Researcher: The target is a toxin from Nitrosomonas, with this sequence: MPRFIVAPRAREDIKKIGRYTRKKWGGKQSDKYLRGLEQRFQWLTDNPRIGSNRDEIKEGYHSFLYEKHTVFYTVTTNGDVNIIGIVGPGQSLNKYFN

The starting binder is a nanobody: QVQLVETGGGLVQAGGSLRLSCVASGGTFSSYNMGWFRQAPGKERDFVAGISRDGDNTYYQDSVKGRFTISRDNAKNTVYLQMNSLKPEDTAVYYCKATAYTRGLTYTARTVWGRGTLVTVSS

Structure prediction before any mutation:
Amino acid sequence: MPRFIVAPRAREDIKKIGRYTRKKWGGKQSDKYLRGLEQRFQWLTDNPRIGSNRDEIKEGYHSFLYEKHTVFYTVTTNGDVNIIGIVGPGQSLNKYFN
Amino acid sequence: QVQLVETGGGLVQAGGSLRLSCVASGGTFSSYNMGWFRQAPGKERDFVAGISRDGDNTYYQDSVKGRFTISRDNAKNTVYLQMNSLKPEDTAVYYCKATAYTRGLTYTARTVWGRGTLVTVSS
Repeated sequence: MPRFIVAPRAREDIKKIGRYTRKKWGGKQSDKYLRGLEQRFQWLTDNPRIGSNRDEIKEGYHSFLYEKHTVFYTVTTNGDVNIIGIVGPGQSLNKYFN
Repeated sequence: QVQLVETGGGLVQAGGSLRLSCVASGGTFSSYNMGWFRQAPGKERDFVAGISRDGDNTYYQDSVKGRFTISRDNAKNTVYLQMNSLKPEDTAVYYCKATAYTRGLTYTARTVWGRGTLVTVSS
């Protein structure tokens, strides 16, 4: 069965998003946002083609947009999904990955 | 363990509509994210649409966006796929899938599949 793993950097990104959204929108809306994000990770394991190819950043990278954030991931040959980073509005992709 | 039975398949002319139902039994339906998949002859099983356990999030394969609608009724333990503007390329066996992940951001899925219901779209 395919599974997903959230890499350490992406885990930290999620924590930062949670702190920011909780401060800006309150706990209820923040929790809804984060639950939706987790559900997208599940759907990536069901349909890894939902994202865009991002080989220009690094071979094997893919991304998809979830609301205000861009989620970056890789897919193993077994179909497992590794969530490698989550980039928000106002963040530079070049600065994030380099 | 939850068990899934799909109904509503059949023969329909291109441009027509069908509504598929998937009834769950033997478990806590509201704990599962639900999805529809389809398998055309000689092809791999392909994702069609998904809906979160609380119904708040849906998403669709590009080829069905605007034509198909997934919904769920947790009181009836049922997930639906309303299929409009059907095309011959929609011909497939349609499967209902229930998925639960263990809590957290790193875990494996528990997955249950239905038996499938055949949809044939004639030109």

Where is the site?

Modeller: It spans the target's N-terminal segment, Met1 to Val6, and a helical face from Lys32 to Asp46, along with Arg11, Asn47 and Ile50. All structures and binding effects here are computed, not measured. Numbering runs sequentially along each chain, without an antibody scheme.

Researcher: The first step swaps the binder's tyrosine 107 to tryptophan, in CDR3. What does the tyrosine touch?

Modeller: That is unclear, since the starting nanobody cannot be placed reliably on the target. The swap is predicted to weaken binding, but its placement is also uncertain, so contacts offer no explanation.

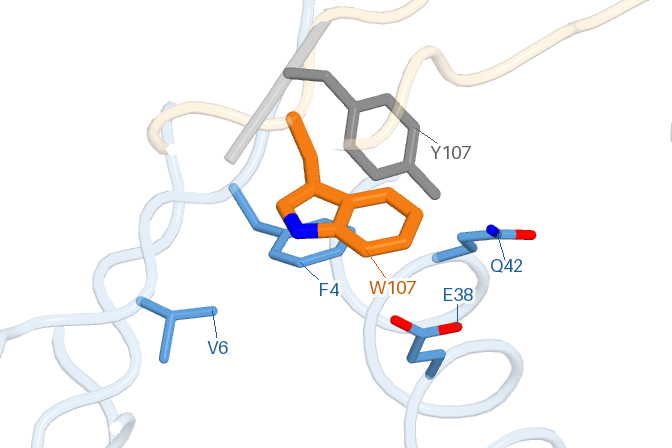
Tyrosine 107 to tryptophan, with the old side chain gray, the new one orange, and target residues Phe4, Val6, Glu38 and Gln42 blue. In every panel, a dashed line is a polar contact in that particular model; the discussion ignores those that don't recur across predictions.

Researcher: What about asparagine 57 to phenylalanine with tyrosine 59 to phenylalanine, in CDR2?

Modeller: Neither old residue has dependable contacts. The pair is expected to enhance affinity and becomes the baseline. Phe57 lies against the target's Lys32, Arg35 and Gly36, and Phe59 against its Arg40, Trp43 and Ile50. Gly36, lacking a side chain, may leave room for a ring, though this step cannot separate the swaps.

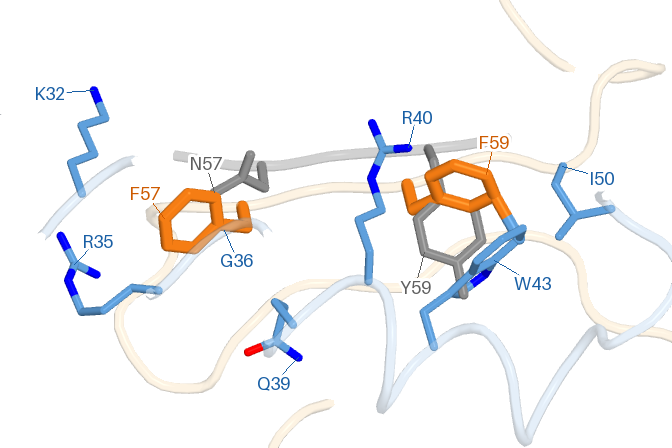
Asparagine 57 and tyrosine 59 to phenylalanine, with target residues including Lys32, Arg35, Gly36, Arg40, Trp43 and Ile50.

Researcher: And asparagine 33 to leucine, in CDR1?

Modeller: Asn33 hydrogen-bonds to the target's Gln42. Replacing it is predicted to be severely damaging, and the complex loses any reliable arrangement. Leucine is similar in size but cannot make that bond, which probably matters.

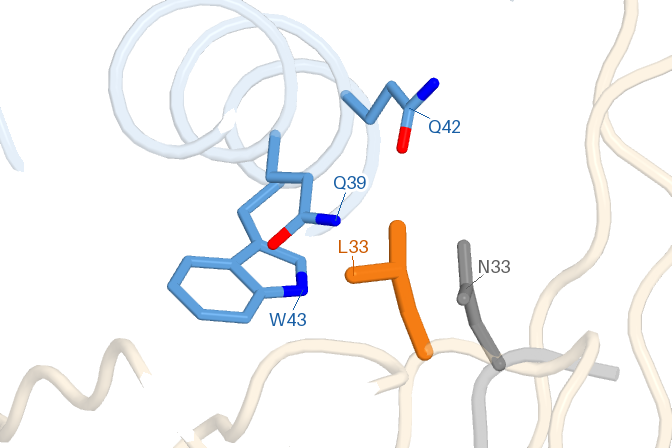
Asparagine 33 to leucine, with target Gln39, Gln42 and Trp43.

Researcher: How does tyrosine 107 to phenylalanine fare?

Modeller: In this baseline, Tyr107 contacts the target's Phe4 and Glu38, and its backbone hydrogen-bonds to that of Phe4. The swap is expected to reduce affinity. The Phe4 interactions survive, but the Glu38 contact goes, and the binder's Phe59 trades target Ile50 for Gln39. A polar group on the ring may suit this spot.

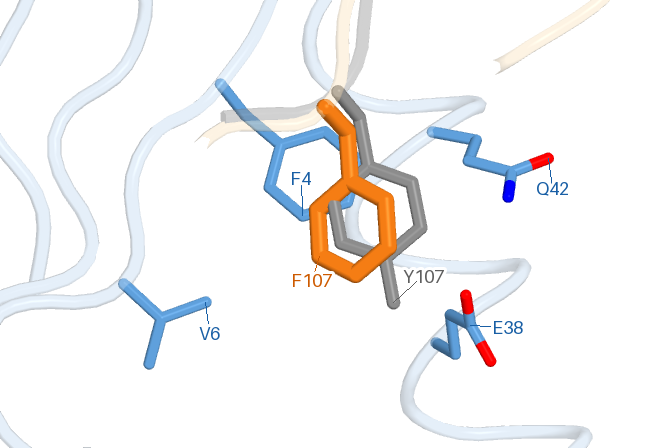
Tyrosine 107 to phenylalanine, with target Phe4, Val6, Glu38 and Gln42.

Researcher: What about tyrosine 101 to tryptophan, also in CDR3?

Modeller: Tyr101 rests on the target's Gln42, hydrogen-bonding to its backbone and to Thr45. This swap is predicted to strengthen binding greatly and joins the baseline. Trp101 gives up those bonds but covers target Pro2, Phe4, Gln42 and Thr45, while the binder's Ala109 gains packing and a backbone hydrogen bond with Pro2. The broader ring seems to bridge strand and helix.

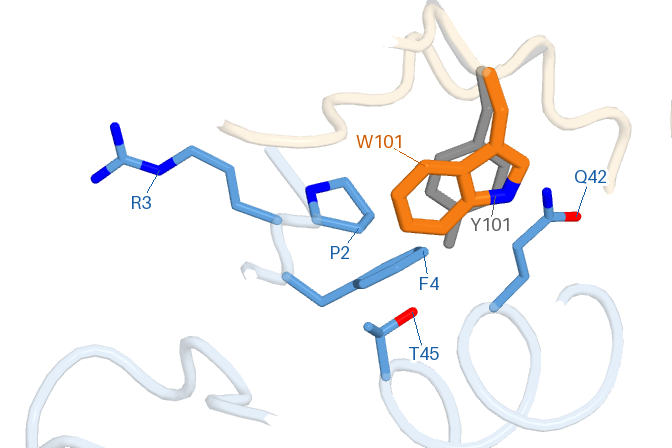
Tyrosine 101 to tryptophan, with target Pro2, Arg3, Phe4, Gln42 and Thr45.

Researcher: And glycine 50 to methionine, in CDR2?

Modeller: Gly50 only grazes the target's Trp43. Methionine is predicted to weaken binding. It does meet Trp43, and the binder's Asn33 and Phe47 gain contacts, but Phe57 loses target Trp43 and Phe59 loses Ile50. The added bulk probably displaces its neighbours.

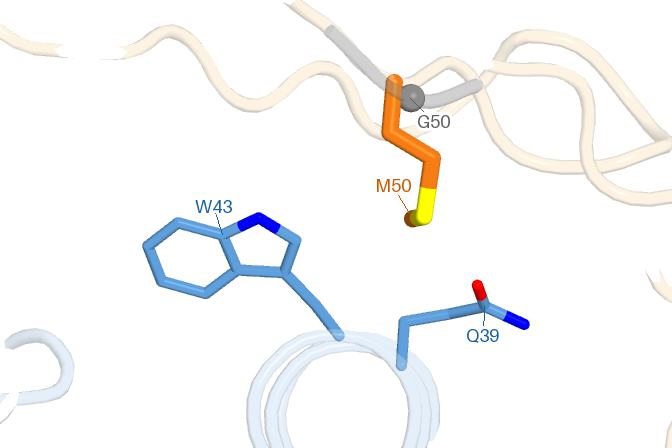
Glycine 50 to methionine, with target Gln39 and Trp43.

Researcher: What happens with asparagine 33 to tyrosine?

Modeller: Asn33 still bonds to the target's Gln42, and the swap is expected to reduce affinity sharply. Tyr33 loses that bond and merely brushes the helix, while the binder's Phe57 and Phe59 lose some of their packing. Taken with leucine, this suggests the position needs something both small and polar.

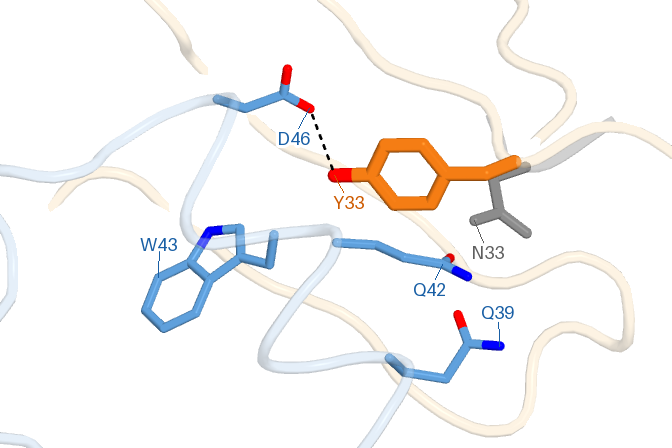
Asparagine 33 to tyrosine, with target Gln39, Gln42, Trp43 and Asp46.

Researcher: And threonine 106 to valine, in CDR3?

Modeller: Thr106 sits against Arg3 and Ile5 on the target's strand. Valine is predicted to be advantageous and is carried forward. Its partners are unchanged, but a methyl in place of the hydroxyl plausibly suits Ile5 and the hydrocarbon stem of Arg3.

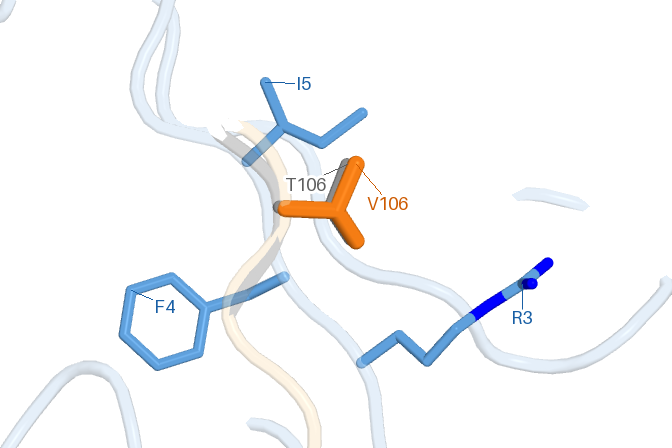
Threonine 106 to valine, with target Arg3, Phe4 and Ile5.

Researcher: What about glycine 50 to tyrosine?

Modeller: Gly50 has just its glancing contact with target Trp43. The swap is expected to reduce affinity. Tyr50 packs against Trp43, but the binder's Asp54 and Asp56 lose their salt bridges to target Arg35, and its Phe37 leaves target Asp46. Filling this space again appears to cost contacts elsewhere.

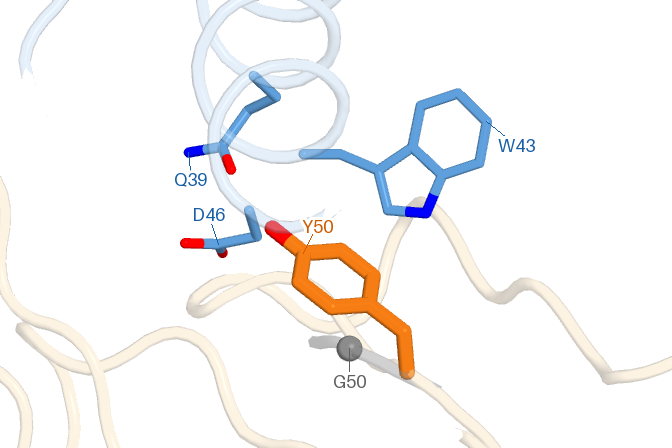
Glycine 50 to tyrosine, with target Gln39, Trp43 and Asp46.

Researcher: How about serine 52 to histidine with phenylalanine 57 to valine, in CDR2?

Modeller: Ser52 touches the target's Gln39, and Phe57 spans its Lys32, Arg35, Gly36 and Trp43. Together the swaps are predicted to weaken binding greatly. His52 adds a hydrogen bond to Gln39, but Val57 only skims Gln39 and Arg40. Losing the ring is a likely cause, although histidine may contribute.

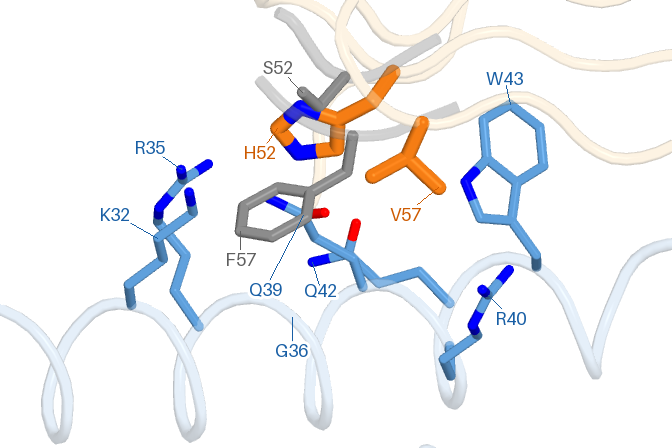
Serine 52 to histidine and phenylalanine 57 to valine, with target residues including Lys32, Arg35, Gly36, Gln39 and Trp43.

Researcher: What does tyrosine 107 to tryptophan do on the current baseline?

Modeller: Tyr107 touches target Phe4 and Glu38. Here tryptophan is predicted to be tolerated, with no clear gain, so the baseline stands. The Phe4 interactions persist, while the Glu38 contact goes and the binder's Thr108 leaves target Arg3. Losing Glu38 alone therefore seems not to explain the phenylalanine result.

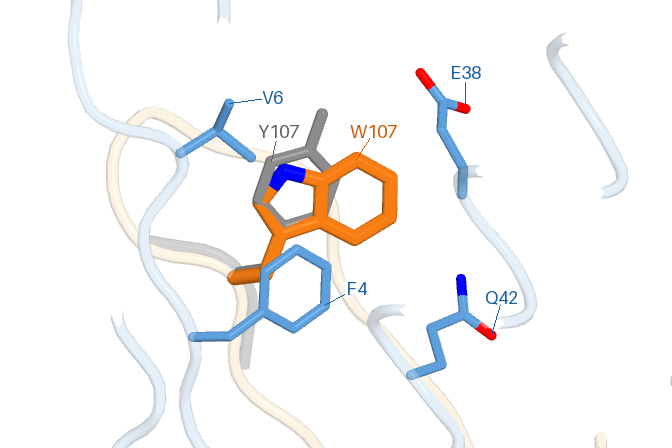
Tyrosine 107 to tryptophan, with target Phe4, Val6, Glu38 and Gln42.

Researcher: And phenylalanine 57 to proline with leucine 105 to tyrosine?

Modeller: Phe57 lies along the target's helix, while Leu105, in CDR3, hardly reaches its Ile5 and Arg11. This pair is predicted to be very damaging. Tyr105 stays peripheral, Pro57 makes only faint contact, and the binder's Asp56 loses its salt bridge to Arg35. Suspicion again falls on the missing ring, though neither swap is isolated.

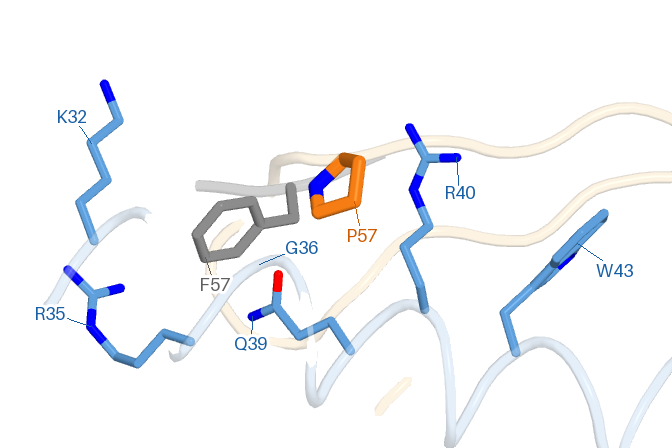
Phenylalanine 57 to proline, with target Lys32, Arg35, Gly36, Gln39, Arg40 and Trp43.

Researcher: What about leucine 105 to aspartate with tyrosine 107 to tryptophan?

Modeller: Leu105 brushes target Ile5 and Arg11, and Tyr107 meets Phe4 and Glu38. Affinity is expected to stay about level, and neither swap is kept. Trp107 retains the tyrosine's partners and Asp105 scarcely meets Ile5, so little changes at the interface.

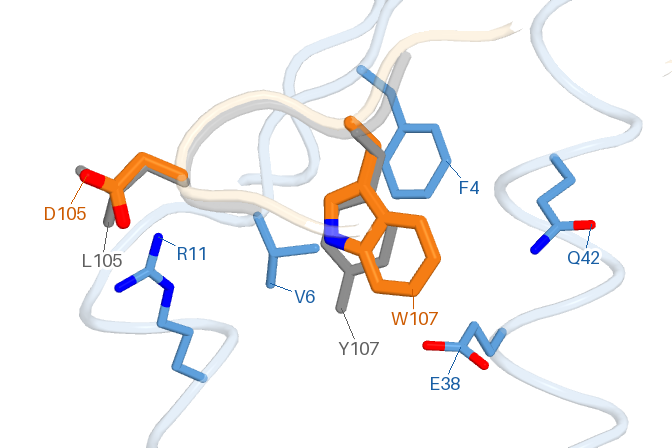
Leucine 105 to aspartate and tyrosine 107 to tryptophan, with target Phe4, Val6, Arg11, Glu38 and Gln42.

Researcher: And phenylalanine 59 to tyrosine, restoring the starting residue?

Modeller: Phe59 contacts the target's Arg40, Trp43 and Ile50. The reversal is predicted to leave binding much the same, and Phe59 stays. Tyr59 keeps only Trp43, while the binder's Asn33 and Phe57 pick up target Gln39. This suggests Phe57 supplies most of the benefit of the earlier pair.

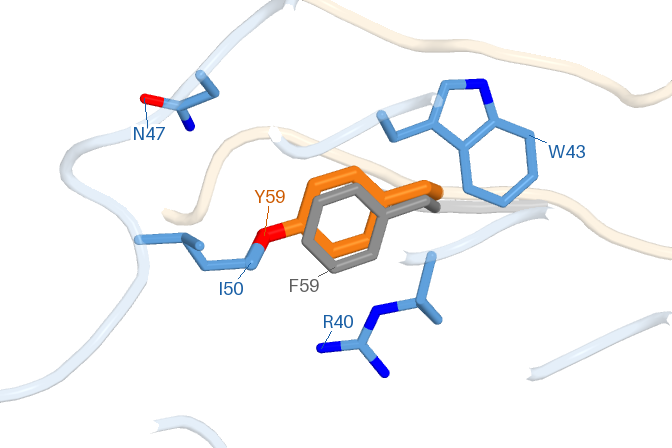
Phenylalanine 59 to tyrosine, with target Arg40, Trp43, Asn47 and Ile50.

Researcher: How does tyrosine 107 to alanine fare?

Modeller: Tyr107 has its backbone bond to target Phe4 and its packing against Phe4 and Glu38. Alanine is expected to reduce affinity substantially. It keeps the Phe4 interactions but loses Glu38, and the binder's Arg103 loses its salt bridge to that glutamate. New contacts, including a backbone bond from Leu105 to target Val6, do not compensate. A large ring may help organise CDR3.

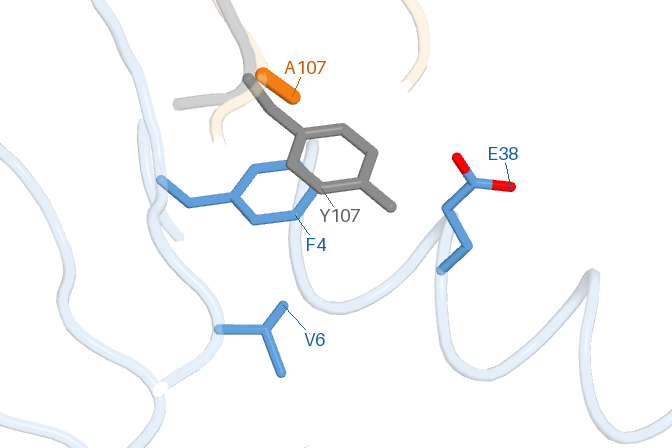
Tyrosine 107 to alanine, with target Phe4, Val6 and Glu38.

Researcher: What about arginine 53 to glycine, in CDR2?

Modeller: Arg53 has no consistent partner on the target. Glycine is predicted to be tolerated but is not adopted. It finds no partner either, which probably explains the indifference.

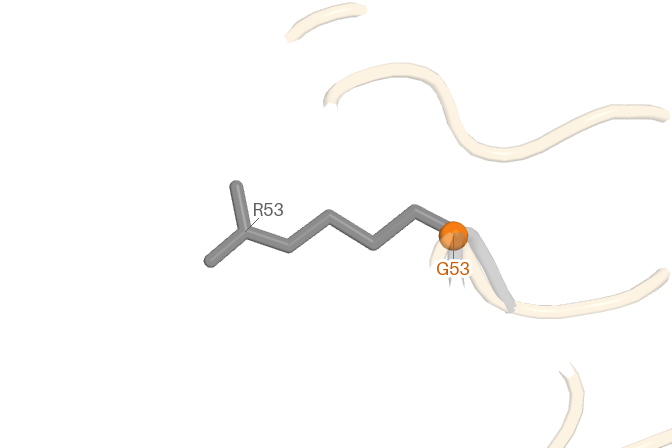
Arginine 53 to glycine, with no target residue near enough to draw.

Researcher: And tyrosine 107 to tryptophan with arginine 110 to lysine, in CDR3?

Modeller: Tyr107 engages target Phe4 and Glu38, while Arg110 makes no lasting contact. Predicted binding is essentially unchanged, so the baseline holds. Trp107 preserves those interactions, and Lys110 likewise stays out of the interface.

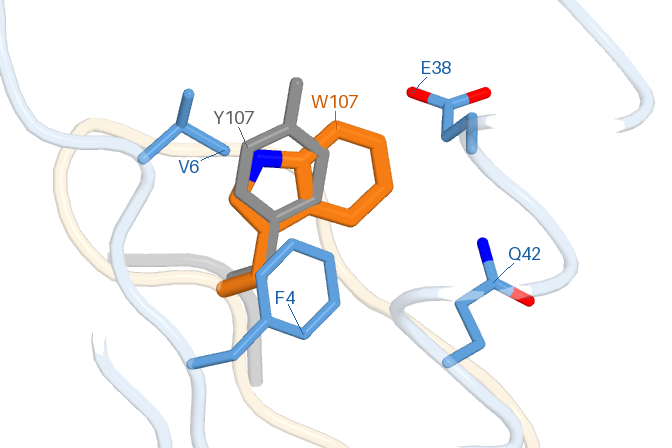
Tyrosine 107 to tryptophan, with target Phe4, Val6, Glu38 and Gln42.

Researcher: What does leucine 105 to aspartate do alone?

Modeller: Leu105 lies at the fringe of target Ile5 and Arg11. The swap is expected to have little effect on affinity and is not kept. Asp105 is equally marginal, forming no salt bridge with Arg11 despite the opposite charge.

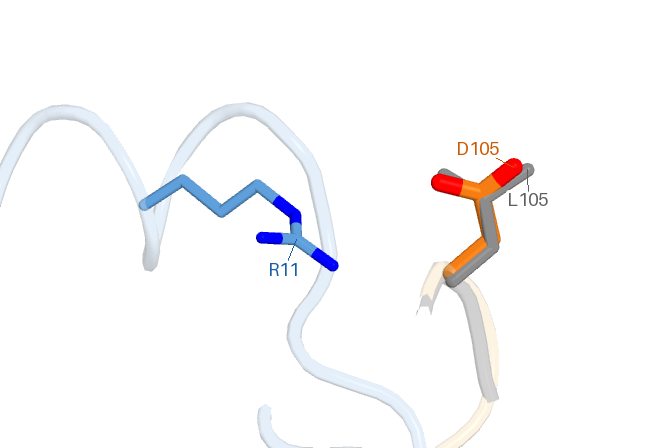
Leucine 105 to aspartate, with target Arg11.

Researcher: Which design is best overall?

Modeller: The one combining asparagine 57 to phenylalanine, tyrosine 59 to phenylalanine, tyrosine 101 to tryptophan and threonine 106 to valine. It is predicted to bind far more strongly than the start, with moderate confidence in the modelled interface.

Its sequence is: QVQLVETGGGLVQAGGSLRLSCVASGGTFSSYNMGWFRQAPGKERDFVAGISRDGDFTFYQDSVKGRFTISRDNAKNTVYLQMNSLKPEDTAVYYCKATAWTRGLVYTARTVWGRGTLVTVSS

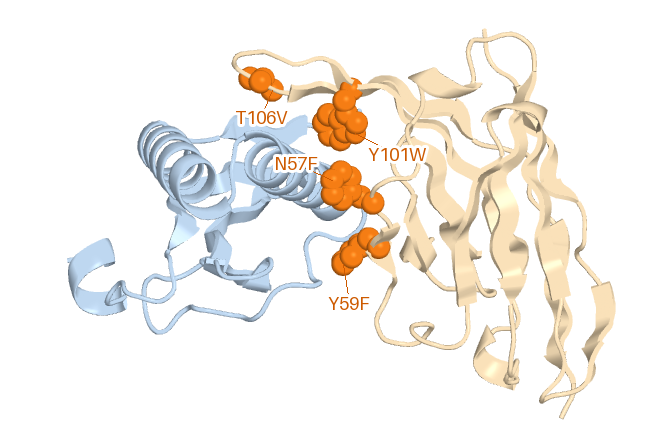
The whole final complex, with the target pale blue, the binder pale orange and the side chains that differ from the start as orange spheres.

Researcher: So what does this target want from a binder?

Modeller: The predictions favor broad rings: tryptophan at binder position 101, between the target's strand and helix, and phenylalanine at 57, over its Gly36. Along the N-terminal segment, they favor nonpolar valine at 106 and backbone hydrogen bonds from 107 and 109. Position 107 seems to prefer a large ring with a polar group, tyrosine or tryptophan, while 59 accepts phenylalanine or tyrosine.

They also favor small, polar Asn33 facing target Gln42. Salt bridges complete the modelled interface, from the binder's Asp54 and Asp56 to Arg35, its Lys97 to Asp46 and its Arg103 to Glu38.

The swaps at 53 and 110, and aspartate at 105, make little predicted difference. The predictions argue against bulk at 50, leucine or tyrosine at 33, phenylalanine or alanine at 107, and probably removing the ring at 57.